Mutating an antibody Fv against an HTH gntR-type domain-containing protein

The target is an HTH gntR-type domain-containing protein from Streptomycetaceae.

Target sequence: MNIDRSVPVWPQVADELRRRLDAGRYAAGERFPGTVDIAAEFKVSQSTAQKAVVALRKEGLLYTVLGQGSFVAEK

Starting heavy (HC) and light (LC) variable domains, each numbered sequentially: VH: QVQLVQSGAEVKKPGASVKVSCKAFGYTFTSYDIHWVRQAPGQGLEWVGWINPFNGVSNYAQKFQGRVTMTRDTSISTAYMELSRLRSDDTAVYYCARLALLGYSLDIWGQGTMVTVSS VL: DIQMTQSPSSVSASVGDRVTIACRASESIFISLNWYQQRPGKAPQLLIYAASNLQSGVPSRFSGSGSGTDFTLTINSLQPEDFATYYCQQSDAKPFTFGGGTKLEIK

Here is the predicted structure of the unmutated complex.
């Protein structure tokens, strides 16, 4: 998927991350990439990556463990 | 530096079990998932499964369900893979490898443990 | 399971040549494709992650490209130490699956 930089970028990042969760890349309880990793992979700013991760967390797809980062929620 | 060191070669009879260890050095063991991959002599690579050392969650390839157990001991930074009811086609080199979240790739590999299953 | 088809299964080339290895996924994996080098008797080593990103310490003569289903590893100016078997691997879904490997032999 190519990111279309003529429209808001963070929803496109969130969509690809959501696709990966739906595709079975991650199991429940598995570690999820942090904003630094996502920013580097998608070549976006850390604030863009953070907006995407926050959206997924608000959707209940991810949860945070203090000091350990983001994890994949139970379905 | 950063490395994974595995236990030595094993020779087993059909029906036995084997437990391979994988000790982590030079990084925080609980911060990276450990995957196990095997390679039969002269063959390609086959994924066996993975374990999260932080919480102990694991999943296995369907072909190994019921025969493989992956565990860890965080006090000694060591992951384990136990394969039971061995048969001759389980003869392979077994590798542990660390999963890097960047690129979702196996960035550090152990040296491999040869497991030979013969009568 | 996502099947990975690698071609050719072997290739002979000379030092200084450009070698290209292809990898095809049975369904779209976006860029979730990694390349590994395995020298005889050694563990695999990560070369390329996420289709096109060079792992730290890997010589710049290695490059990866592709997205979706078709991926390529390229070695420019082949060196004697590049004699090895190369594997692609998808990380888009578990179980992770590998291509059958490409054995590179130096003439």

Every structure and binding outcome here comes from computation, not from experiment.

The first variant is LC S91D, in CDR-L3, where the serine only grazes target R25. Predicted binding is essentially unchanged, so the starting design remains the parent, the best design so far and the base for the next mutation. The aspartate forms a salt bridge and a backbone hydrogen bond with R25, and HC N52 gains a bond to target G29, but HC L101 loses its packing against target R31. The cost of stripping water from the new charge may offset the gains.

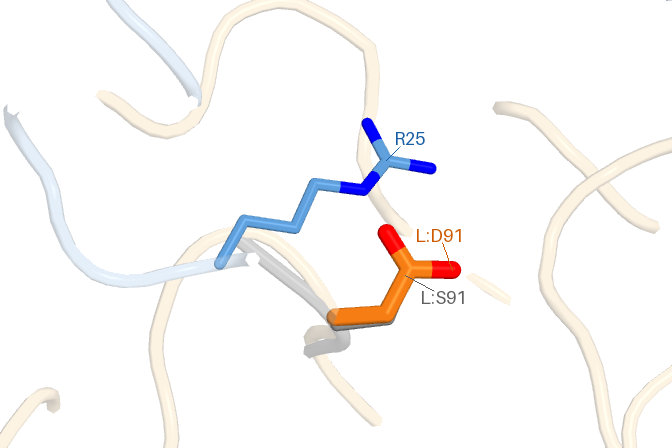
LC S91D beside target R25, with the old side chain in gray, the new one in orange and the target in blue. Each close-up shows one of several predicted models, with close polar atoms joined by dashes; the text follows the consensus of the predictions, so the two can differ.

LC K94M replaces a CDR-L3 lysine that forms a salt bridge with target E30 and hydrogen bonds with the backbone of target G24 and R25. The variant scores far below the parent. It cannot be placed on the target with confidence. Methionine has a similar length but no charged amine, which suggests that the lysine's polar contacts help anchor the complex.

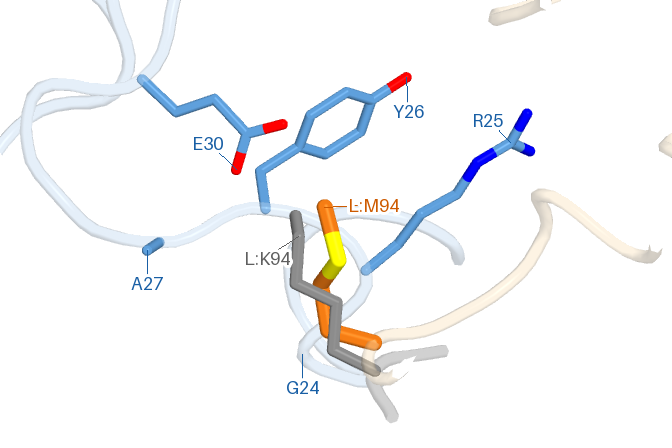
LC K94M with target G24, R25, Y26, A27 and E30.

HC N59F alters a CDR-H2 asparagine that has no lasting contact with the target. The score stays about level, and the parent is kept. Phenylalanine finds no steady partner either, so the added ring probably contributes little.

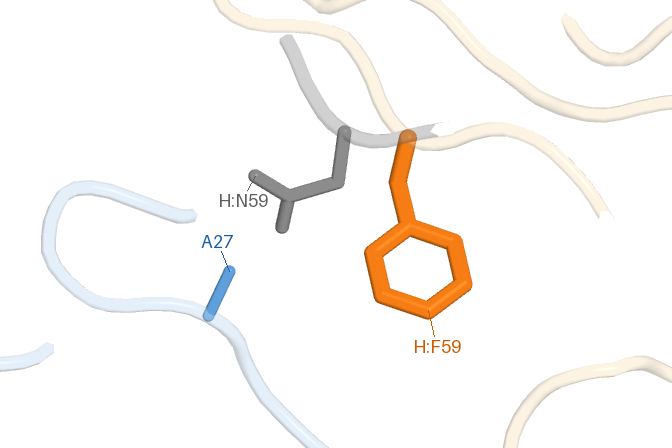
HC N59F near target A27.

Also in CDR-H2, HC N52V changes an asparagine that brushes target G29, R31 and F71. Predicted binding is improved, and this variant becomes the parent. The valine rests against target E30, while HC W50 gains contact with target A27. A compact nonpolar group probably suits this spot better than an amide that was making no steady hydrogen bond to the target.

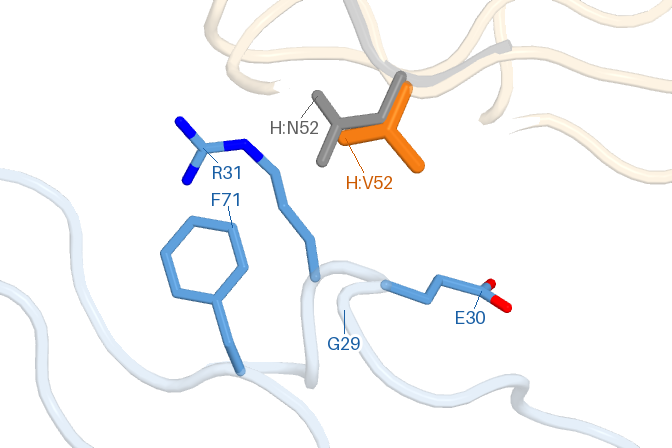
HC N52V among target G29, E30, R31 and F71.

The next variant combines HC S31Q in CDR-H1 with LC S91E and LC D92Y in CDR-L3. In the parent, the backbones of HC S31 and LC S91 hydrogen-bond to target R31 and R25 respectively, and LC D92 pairs with target R19 while lying near the like charge of target E16. The combination is expected to be a much weaker binder and is dropped. No reliable bound arrangement emerges. Losing the salt bridge or crowding the site with larger side chains could be responsible, but the effects cannot be separated.

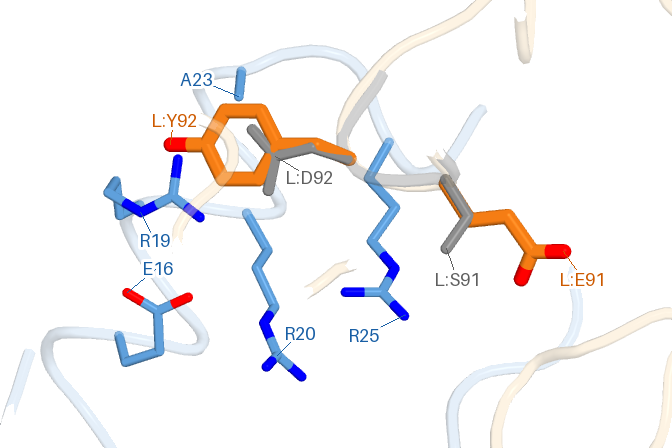
LC D92Y and LC S91E, laid onto the parent's pose, with target E16, R19, R20, A23 and R25.

HC S31G, HC L99I and LC F30P are made together. HC S31 bonds to target R31 through its backbone, HC L99 in CDR-H3 just reaches target E30, and LC F30 in CDR-L1 lies against target M1 and E16. This variant scores above the parent and replaces it. Glycine keeps the backbone bond, isoleucine makes no steady contact, and proline sits against target R19. Elsewhere, HC L101 gains contact with target F32 and the HC G103 backbone bonds to target R25, while HC Y104 and LC S32 lose their hydrogen bonds to R25. Glycine and proline alter backbone freedom, so the loops may settle differently, though no one mutation can take the credit.

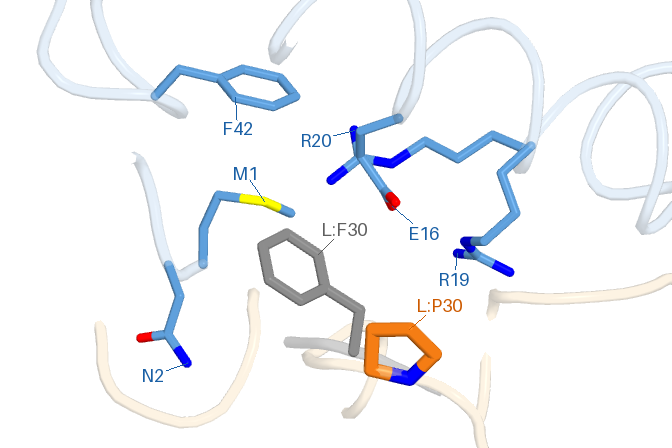
LC F30P with target M1, E16, R19, R20 and their neighbors.

HC Y104W enlarges a CDR-H3 tyrosine that lies against target R25 and Y26 and hydrogen-bonds to target E30. Predicted binding is sharply reduced, and the parent stays. The modelled complex is too uncertain to show new contacts. Tryptophan is still aromatic, so its extra bulk or the missing hydroxyl is the likely problem.

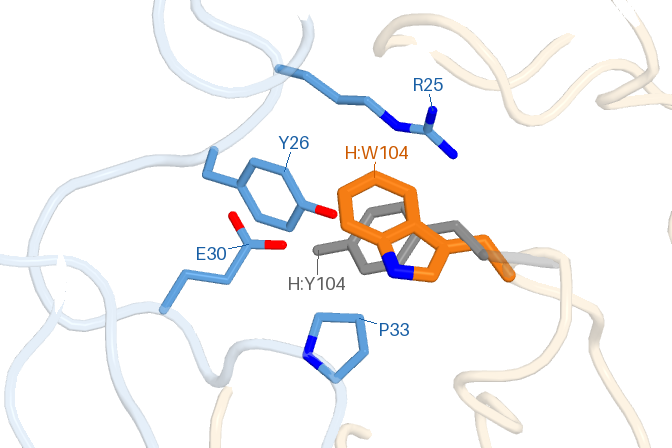
HC Y104W with target R25, Y26, E30 and P33.

LC D92Q removes the charge from the aspartate that pairs with target R19 and shares a backbone hydrogen bond with target R25. The variant is predicted to bind more weakly and is set aside. The backbone bond survives, but the salt bridge goes, as does the packing of LC P30 against R19. The acid probably both attracts this arginine and holds it in position.

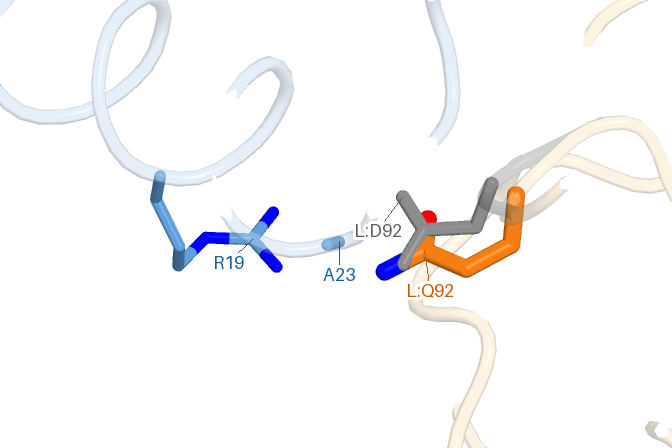
LC D92Q beside target R19 and A23.

HC D33M replaces a CDR-H1 aspartate that sits close to another negative charge, target E30. By the score, the variant is far inferior to the parent. Methionine packs against E30, and HC Y104 and LC S32 regain bonds to target R25. However, HC T30 loses its bond to target R31, HC W50 leaves E30, and HC F54 leaves target V65. Relieving an apparent repulsion with a longer, nonpolar side chain seems to unsettle the surrounding heavy-chain contacts.

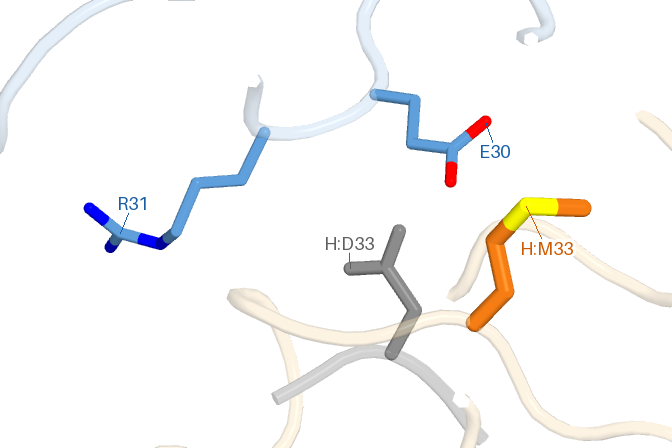
HC D33M beside target E30 and R31.

Another variant joins HC W50Y, HC Y104V and LC A50V. HC W50 in CDR-H2 covers target A27 and E30, HC Y104 engages target R25, Y26 and E30, and LC A50 in CDR-L2 skims target E41. It scores far below the parent and yields no trustworthy complex. Given the earlier result at HC 104, loss of that tyrosine is a plausible cause, although the other mutations may contribute.

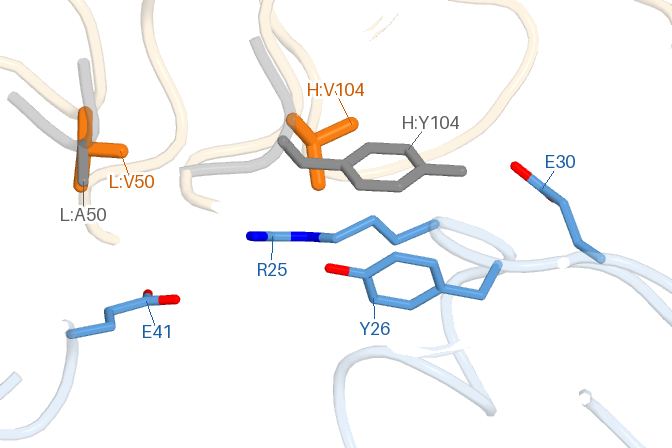
HC Y104V and LC A50V with target R25, Y26, E30 and E41.

HC W50N, made alone, swaps the large ring lying over target A27 and E30 for a small amide. The variant is predicted to bind more tightly and becomes the parent. Both the new asparagine and HC N59 hydrogen-bond to E30. HC D33 now bonds to the backbone of target R31, and LC S32 regains its bond to target R25 as HC G103 loses its own. The E30 carboxylate is probably better served by hydrogen-bond donors than by a bulky, mostly nonpolar cover.

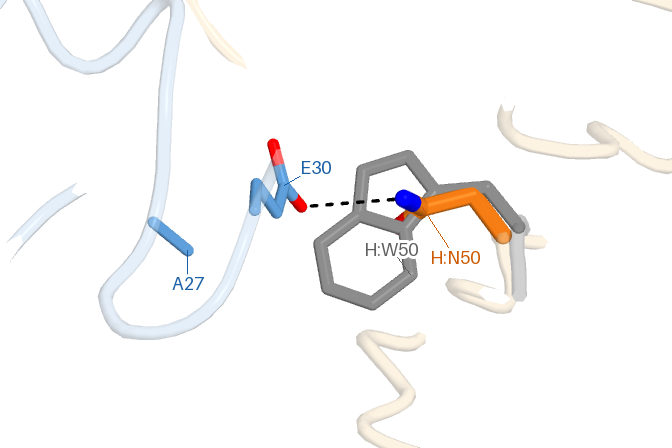
HC W50N beside target A27 and E30.

HC N50H, HC F54H and LC K94L come next. HC N50 bonds to target E30, HC F54 in CDR-H2 nestles against target V65, Q68 and F71, and LC K94 links to target G24, R25 and E30. Predicted binding is greatly reduced, so the parent is retained. There is no dependable pose to inspect. Removing the lysine was already costly on its own and could suffice here, leaving the histidines' effects unknown.

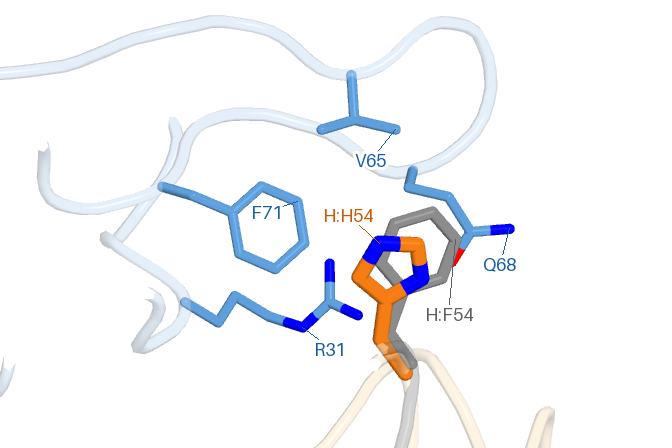
HC F54H with target R31, V65, Q68 and F71.

HC D33S, HC N55P and HC L102W span the three heavy-chain CDRs. HC D33 lies near target E30 and both touches and bonds to target R31, HC N55 bonds to the backbone of target G29, and HC L102 leans on target A40 and E41. This variant is expected to be a far weaker binder than the parent. Serine bonds to E30, but proline loses the G29 bond and tryptophan finds no stable contact. HC T30 and HC N50 also lose their hydrogen bonds, and HC F54 parts from target V65. The damage may well be shared among the mutations.

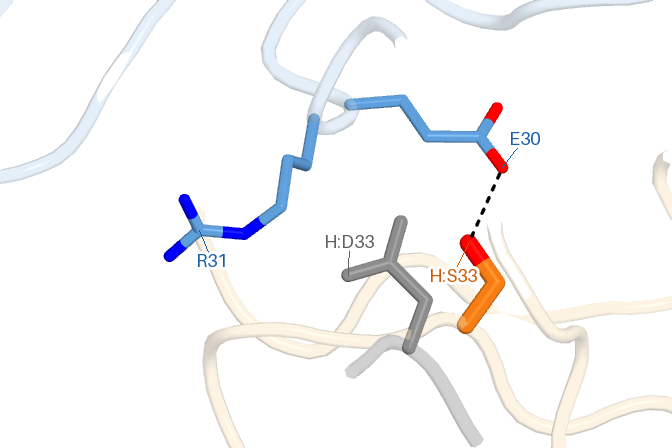
HC D33S beside target E30 and R31.

HC D33N, HC Y104S and LC S91L change the aspartate beside target E30 and R31, the tyrosine against target R25, Y26 and E30, and the serine whose backbone bonds to R25. The result is far inferior by the score and is not kept. HC N33 hardly reaches R31, HC S104 hydrogen-bonds to R25 and Y26 in place of the tyrosine's contacts, and LC L91 keeps the backbone bond. HC L102 gains a bond to target D37, but HC L101 comes off target F32 and P33, and LC K94 loses its bond to R25. The new polar contacts apparently cannot make up for the lost packing.

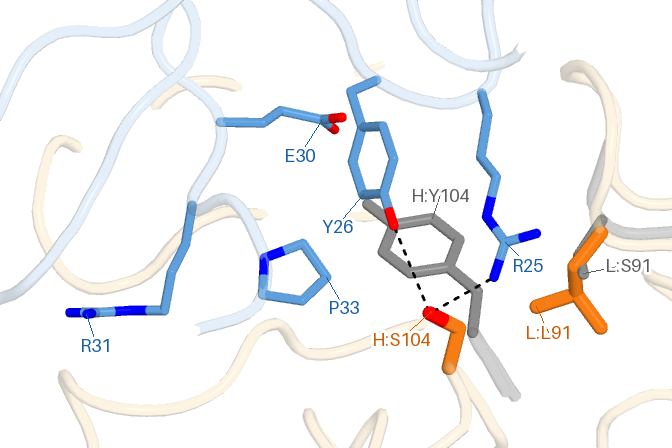
HC Y104S and LC S91L with target R25, Y26, E30, R31 and P33.

HC L101Y replaces the CDR-H3 leucine lying across target R31, F32 and P33. Predicted binding is about the same, and the parent keeps its leucine. Tyrosine holds on to R31 and P33 and trades F32 for target D37, while HC D33 loses its contacts with R31. There seems to be room for a ring, with gains and losses roughly balancing.

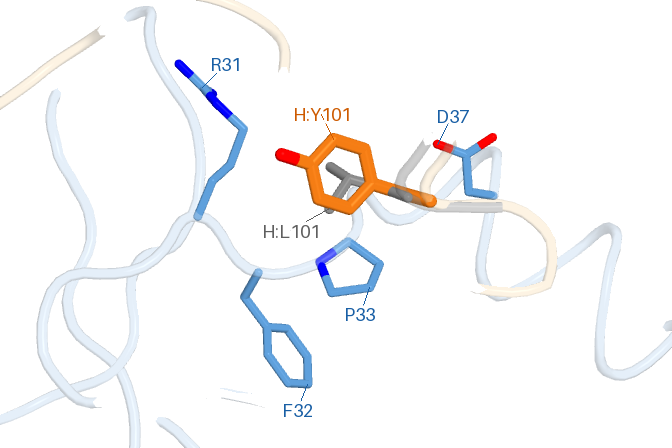
HC L101Y with target R31, F32, P33 and D37.

LC A93H enlarges a CDR-L3 alanine in glancing contact with target A23, G24 and R25. It scores about level with the parent and is not carried forward. Histidine packs against A23 and G24, and the HC G103 backbone bonds to R25 again. These contacts do not explain the absence of a gain.

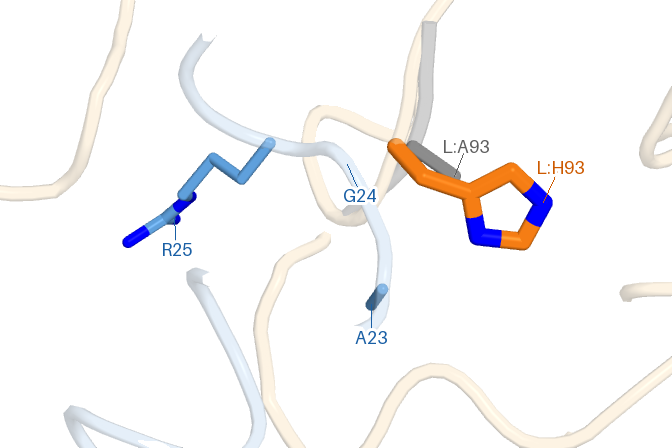
LC A93H beside target A23, G24 and R25.

HC Y104R puts a positive charge in place of the tyrosine that meets target R25 and Y26 and bonds to target E30. The variant is predicted to bind much more weakly than the parent. Its position on the target is unresolved. Arginine could in principle pair with E30, but it probably cannot reproduce the ring's fit and may be repelled by R25.

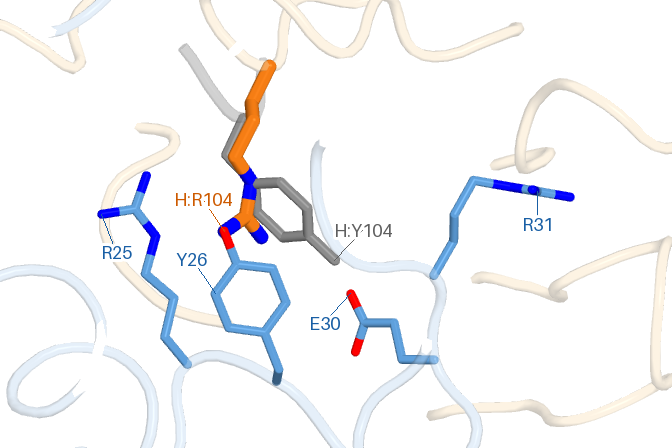
HC Y104R with target R25, Y26, E30 and R31.

The best design overall is the parent established by HC W50N, which also carries HC N52V, HC S31G, HC L99I and LC F30P. It scores far above the starting design, and its interface is predicted with confidence.

Its sequence: VH: QVQLVQSGAEVKKPGASVKVSCKAFGYTFTGYDIHWVRQAPGQGLEWVGNIVPFNGVSNYAQKFQGRVTMTRDTSISTAYMELSRLRSDDTAVYYCARIALLGYSLDIWGQGTMVTVSS VL: DIQMTQSPSSVSASVGDRVTIACRASESIPISLNWYQQRPGKAPQLLIYAASNLQSGVPSRFSGSGSGTDFTLTINSLQPEDFATYYCQQSDAKPFTFGGGTKLEIK

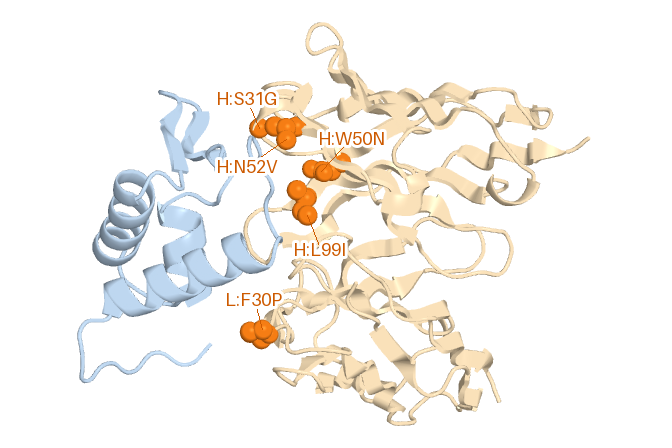
The whole final complex, with the target in pale blue, the binder in pale orange and the side chains that differ from the start as orange spheres.

The predictions favor a binder that grips the target loop from G24 to P33 and surrounds target E30 with polar partners. These are a lysine at LC 94, asparagines at HC 50 and HC 59, and a tyrosine at HC 104 whose ring also lies against target R25 and Y26. A small nonpolar valine suits HC 52. Aspartate is preferred at LC 92, opposite target R19, and at HC 33, despite the nearby E30. Hydrophobic side chains at HC 54, HC 101 and HC 102 complete the modelled interface against target V65 and F71, R31 to P33, and A40 and E41 respectively, although only HC 101 is varied alone, and it tolerates tyrosine.

The predictions argue against replacing HC Y104, even with tryptophan, against making LC K94 or HC D33 nonpolar, and against neutralizing LC D92. Extra contacts at LC 91 or LC 93 bring no predicted advantage, whereas exchanging the bulky ring at HC 50 for a small hydrogen-bond donor to target E30 does.